# Side-chain replacements in a minibinder against LpdD

Target, LpdD from Lactiplantibacillus plantarum: MATFTTEQAGYQMQAILQVIGYDLLIVVTGGTNPHIGDVTTLTASTVPETVKFPSHDGRFHKDNFISERMAKRIQRYLAGSCTITAGIHVNQITKAQIAAAAPMTDDLSRQIISWLQAHPVQAEKPEYYGQDEQPR

Starting 92-residue minibinder: GVNYAALEMDVDALQPPEDSQMDLIPIVVALLELVEELLADIPIAQRAAAIADKIFDALYYGDPTEEELYRIARTVRRSKKILVRKARERNQ

A model of the two together, with the target as the first chain:
């Protein structure tokens, strides 16, 4: 598990990376009340797909901007599936803070890419039933 | 302060439209900052700021279509050209 941070315009975003075999789980949070606002899923060859959760309390309205932007940037480095959640909440968010989300996401993406390149996924092939041991 | 890094972004290079929505937001915010800090007393810049405010609302609070994003990008490019020129002229 690895943790990355970025800070601009008076708030912080964090990405937690969990490697599961060939696959990645990435949790992006930011501001004072972290949450899960959306989920984006992809592989190196699929079009990213997003499911958004309802928001009604002044949260960052476009959490999917974060997860989808990250997905696009890391996609070609994926060895397996990837799931990215995003949930950013900044009280009384300003236009400058909203604008900072793009470069902050790019910073987290760059840190994740650098980490992946330094730690190639090392997963042994699953041991299926051998040809001699097939269940019947 | 004015986000000059955002003003250096090439709007014509923003593709596909979904990426342009998030990339356009910093540019629009930088244009609003430029007018507020350097061009507040210029009527054409004030009109451009009013347009930029509506575009910000569409980009952040709205759900623009692909066609709307292309039109927004053209408007942002034009506004940036005008406002950066006015800011340069003021510094002469």

The target site is mostly helical, with a nonpolar patch (F65, I98, A99, A101, A102) and basic residues (K62, R69, K72, R73, K95). The binder covers the patch with helices 2 and 3, while its D19, D23 and D53 form salt bridges with target K72, R69 and K95, respectively. All structures and binding outcomes here are computed, not measured.

Each variant is made from, and compared with, the template: the best design so far.

## Y60M

Does Y60M weaken or strengthen the binder's association with the target?

It is predicted to do neither, so the template stays. The helix 3 tyrosine contacts target H61 and I98 and hydrogen-bonds to the H61 backbone. Methionine loses H61 but lies against target F60, K62 and I98, which may compensate.

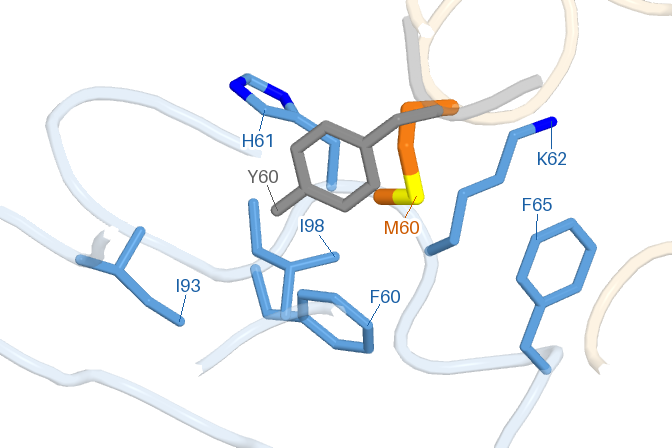
Y60M, with the old side chain gray, the new one orange, and target residues including F60, H61, K62 and I98 blue. The close-ups each come from a single predicted structure, whose polar contacts are dashed; the text counts only contacts that most of the models share.

## N3D+Q15E+M22L+Y60F

Is binding increased, decreased or unchanged by N3D+Q15E+M22L+Y60F?

Predicted binding is decreased, and the variant is dropped. Binder L22 keeps methionine's contacts with target F65, A101 and A102 but loses R69, while binder F60 trades target H61 for K62. Loop positions 3 and 15 make no lasting contact before or after. No single replacement can be blamed.

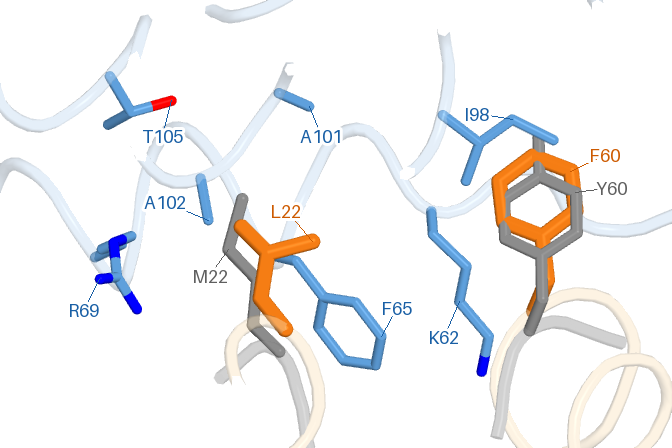
M22L and Y60F near target K62, F65, R69, I98 and A102.

## D10N+P16F+M22L+Y60F

True or false: D10N+P16F+M22L+Y60F would outperform the template.

False, the two are predicted to tie, and the template stays. This time binder L22 keeps target R69 but loses A101, and binder F60 touches target H61 without the hydrogen bond. Positions 10 and 16 stay out of the interface. The effect of M22L+Y60F seems to depend on the accompanying replacements.

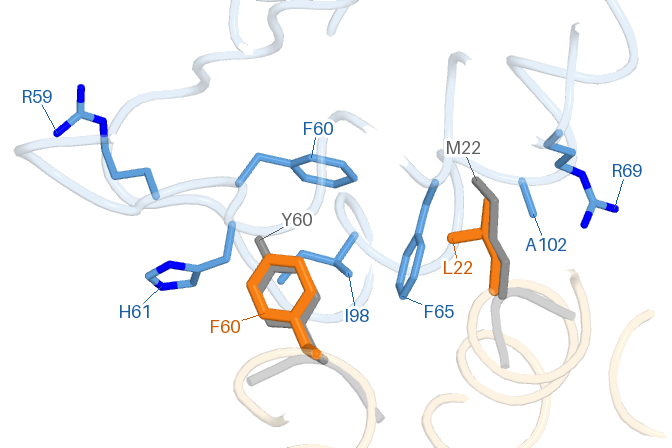
M22L and Y60F near target F60, H61, F65, R69 and A102.

## Y60K

Does Y60K weaken or strengthen the association?

It probably weakens the predicted association and is not kept. Lysine reaches target F60 and I98 but gives up tyrosine's packing and hydrogen bond at target H61. A positive charge may sit poorly beside nonpolar residues at an already basic site.

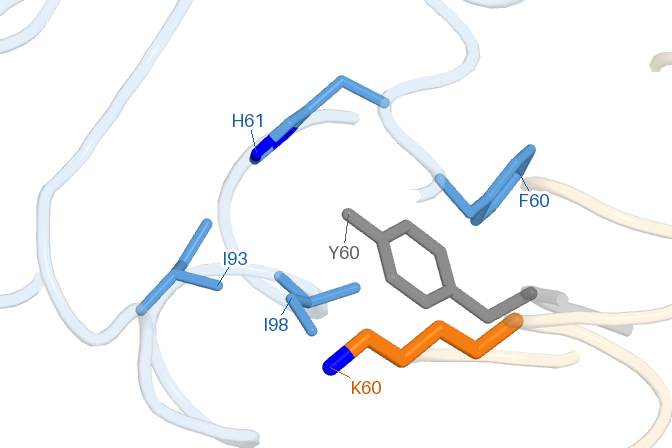
Y60K beside target F60, H61, I93 and I98.

## D23Y+Y60W

Does D23Y+Y60W leave binding increased, decreased or unchanged?

Greatly decreased, by prediction, so the template stands. Binder Y23 only grazes target R69, where aspartate forms a salt bridge. Binder W60 contacts target F60, K62 and I98 but loses H61. The missing charge pair and the bulkier ring could each contribute.

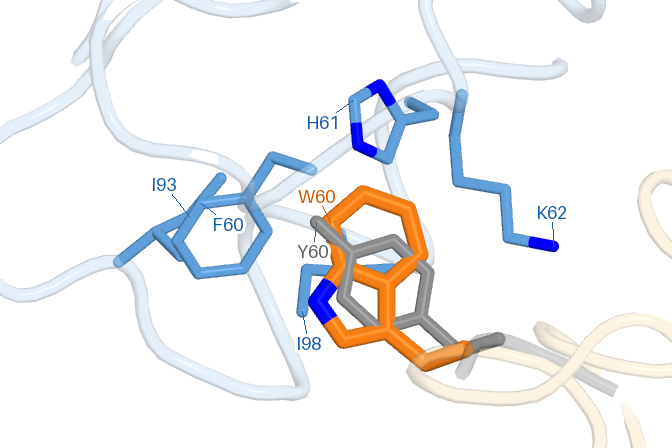
Y60W beside target F60, H61, K62 and I98.

## E18R+Q21M+M22L+L38E

True or false: E18R+Q21M+M22L+L38E would bind better than the template.

False, it is expected to underperform and is set aside. Binder R18 gains a salt bridge to target E68, and M21 rests on target F65 as glutamine does. Binder L22, however, loses target R69 and A101, and position 38 remains outside the interface. The new bridge does not rescue the combination.

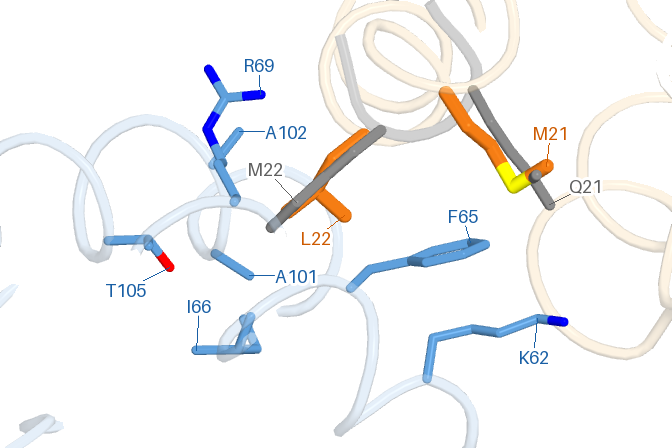
M22L and Q21M near target F65, R69, A101 and A102.

## D19Q+Q21Y

Is the association weaker or stronger with D19Q+Q21Y?

Neither, as modelled, and the template remains. Binder Q19 loses the salt bridge to target K72, while Y21 preserves contact with target F65. A new backbone hydrogen bond from binder L59 to target K62 may help offset the loss.

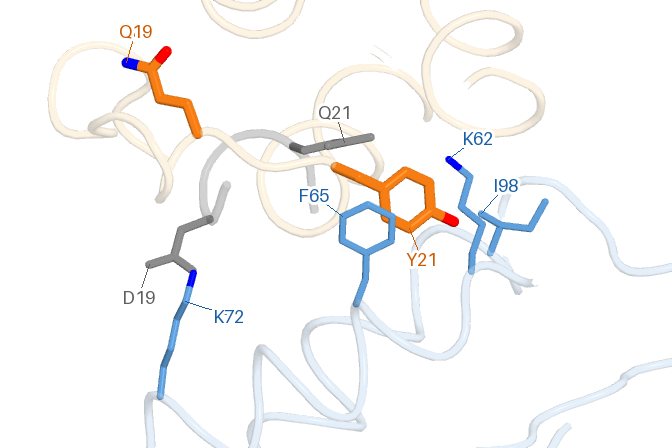
Q21Y and D19Q with target K62, F65, K72 and I98.

## Y60F

Is binding increased, decreased or unchanged by Y60F alone?

Predicted binding is about unchanged, so the template stays. Without the hydroxyl, the ring cannot hydrogen-bond to the target H61 backbone, but it nestles among target F60, H61, K62 and I98. That bond therefore appears dispensable.

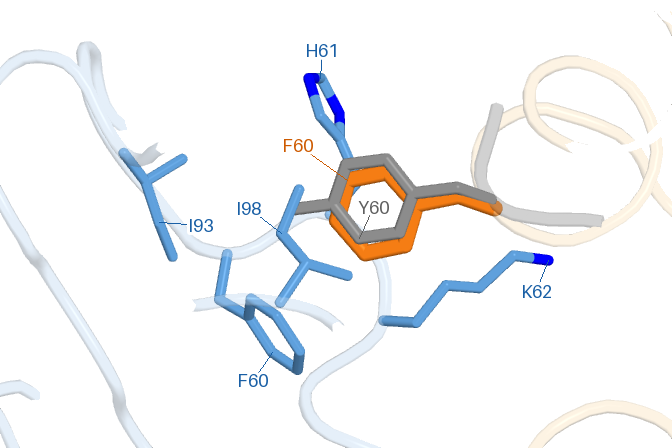
Y60F among target F60, H61, K62 and I98.

## E18S

True or false: E18S would outperform the template.

True, it is predicted to bind slightly better and becomes the template. Neither glutamate nor serine at this helix 2 position touches the target consistently, so the contacts do not explain the gain.

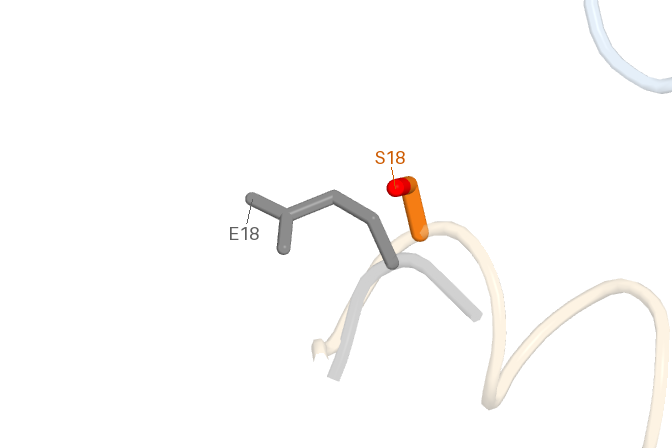
E18S, with no target residue near enough to draw.

## L14V+M22L+P26V+Y70K

Does L14V+M22L+P26V+Y70K weaken or strengthen the association?

It strengthens the modelled association, and all four replacements join the template. Binder L22 keeps target F65 and A102 while losing I66, R69 and A101. Binder V26 sits on target A99 as proline does, and positions 14 and 70 remain free of steady contact. Elsewhere, binder S18 gains a hydrogen bond to target E68, while binder I25 loses target I98 and A99. Removing a proline may steady helix 2, but the gain belongs to the set.

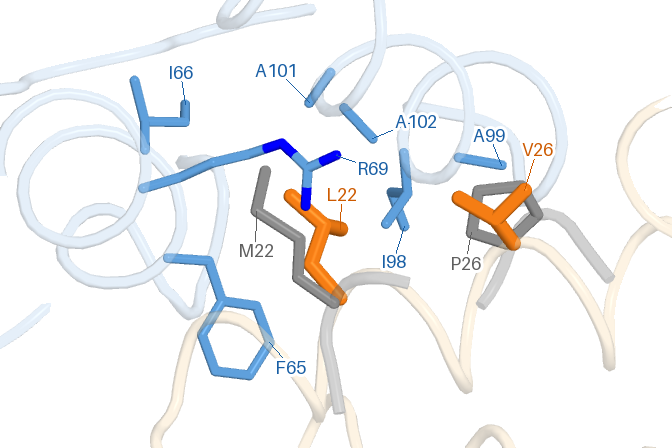
M22L and P26V near target F65, R69, A99 and A102.

## Q21I+Y60F

Does Q21I+Y60F leave binding increased, decreased or unchanged?

About unchanged in the prediction, so neither replacement is kept. Binder I21 takes over glutamine's contact with target F65. Binder F60 retains tyrosine's packing partners and adds target K62 but lacks the hydrogen bond, perhaps an even exchange.

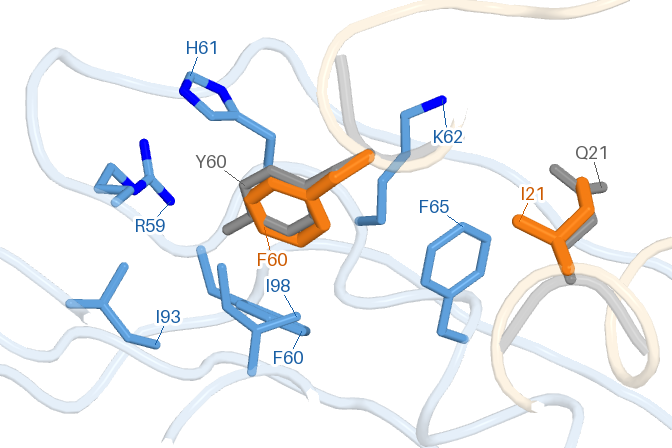
Y60F and Q21I near target F60, H61, K62, F65 and I98.

## D19E+I25Y

True or false: D19E+I25Y would bind better than the template.

False, it is predicted to fall far short and is discarded. In the template, binder D19 forms salt bridges with target R69, K72 and R73, and I25 touches target F65. Larger side chains might disrupt this fit, but the variant cannot be placed reliably, so its contacts are unknown.

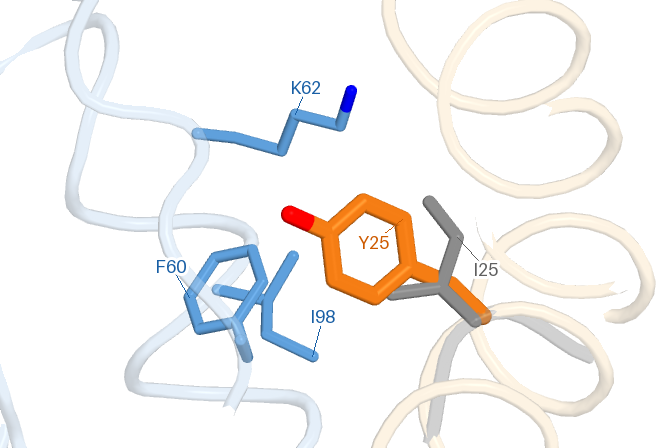
I25Y with target F60, K62 and I98, the old binder overlaid on the new pose.

## D23Y+F56I+L59Q+Y60L

Is the association weaker or stronger with D23Y+F56I+L59Q+Y60L?

Far weaker, as computed, and the template holds. The variant removes the acid paired with target R69, the ring against target K95 and I98, and the tyrosine at target H61. Binder L59 only brushes target K62 and F65 beforehand. No dependable binding arrangement emerges to show which loss matters.

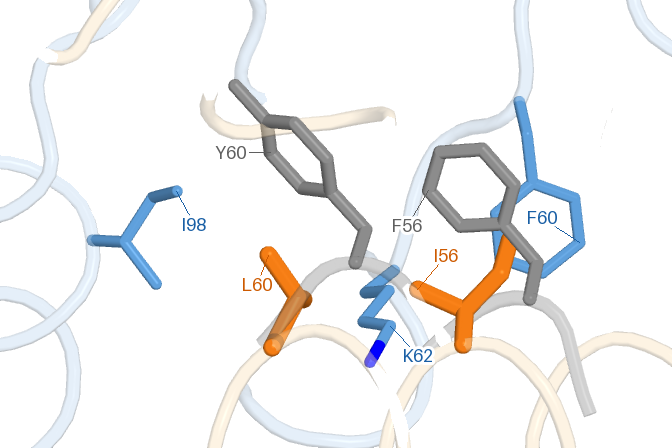
Y60L and F56I with target F60, K62 and I98, the old binder overlaid on the new pose.

## S18H+D53W+F56L+D63Q

Is binding increased, decreased or unchanged by S18H+D53W+F56L+D63Q?

Expected binding is sharply decreased, and nothing carries forward. In the template, binder S18 hydrogen-bonds to target E68, D53 pairs with target K95, F56 leans on target K95 and I98, and D63 skims target K62. Disturbing both charge pairing and packing at K95 could be costly, though the variant's placement is too uncertain to tell.

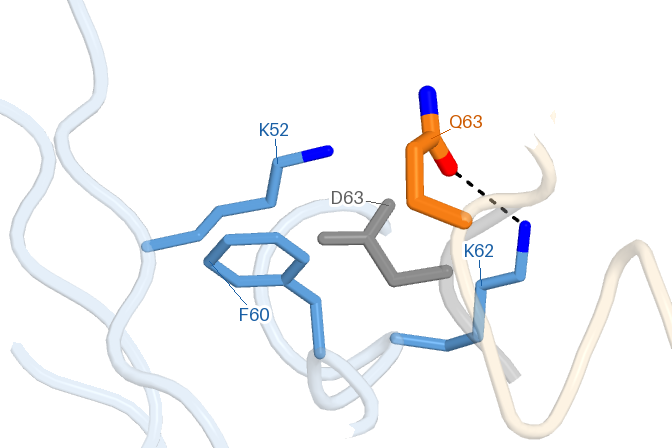
D63Q with target K52, F60 and K62, the old binder overlaid on the new pose.

## P17D+Y60F

True or false: P17D+Y60F would outperform the template.

True, it is predicted to bind better and becomes the template. Where the loop proline makes no steady contact, binder D17 forms a salt bridge with target K72. Binder F60 leaves target F60 and H61, resting on K62 and I98. Since Y60F alone ties on an earlier template, the new bridge is a plausible explanation, but P17D is not tested separately.

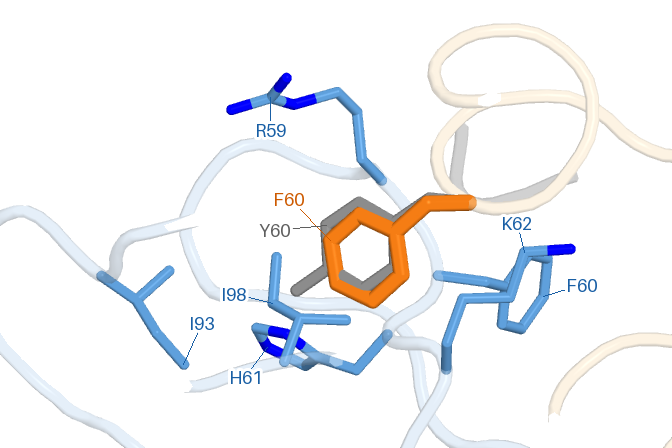
Y60F near target F60, H61, K62 and I98.

## D17Y+D23Q

Does D17Y+D23Q weaken or strengthen the association?

It weakens the predicted association and is not kept. Binder Y17 loses the salt bridge to target K72, and Q23 has only marginal contact with target R69, aspartate's former partner. Neutral side chains apparently serve this basic region less well, although the two effects cannot be separated.

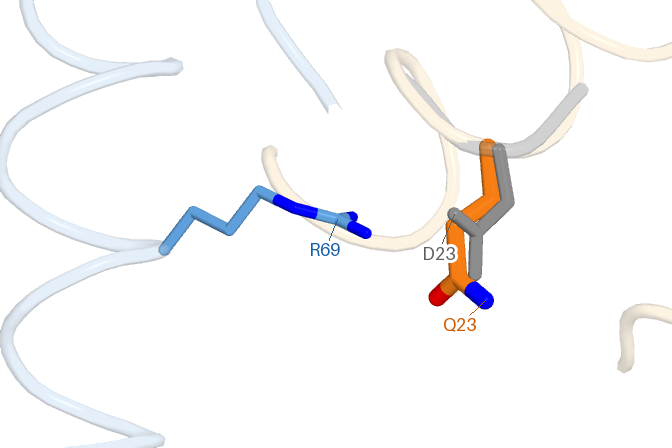
D23Q beside target R69.

## E18S+L14V+M22L+P26V+Y70K+P17D+Y60F

Which design is best overall?

The template with these seven replacements is predicted to bind far better than the starting design, with a confidently modelled interface.

Its sequence: GVNYAALEMDVDAVQPDSDSQLDLIVIVVALLELVEELLADIPIAQRAAAIADKIFDALFYGDPTEEELKRIARTVRRSKKILVRKARERNQ

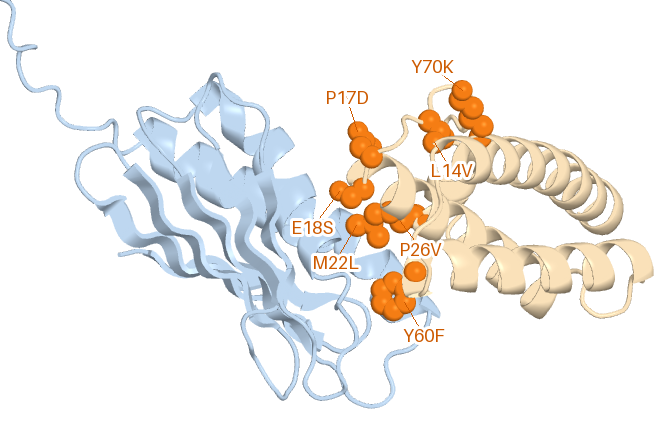
The final complex, with the target pale blue, the binder pale orange and side chains that differ from the start as orange spheres.

What does LpdD want from a binder?

The predictions favor nonpolar packing flanked by acids. Binder aspartates 17, 19 and 23 meet the target's R69, K72 and R73 cluster, and binder D53 pairs with target K95. A small polar serine at 18 suits target E68.

For packing, the favored design sets binder L22 and I25 on target F65, V26 and V29 on target A99, L32 on target K95, and aromatic F56 and F60 on target I98. Binder position 21 appears tolerant, and position 60 accepts tyrosine, phenylalanine or methionine, but probably not lysine.

The predictions argue against removing the acids at binder positions 17, 23 or 53, replacing the ring at 56 with an aliphatic side chain, or enlarging 19 and 25 together. Each of these warnings rests on combined replacements, so the cost of any one remains an inference.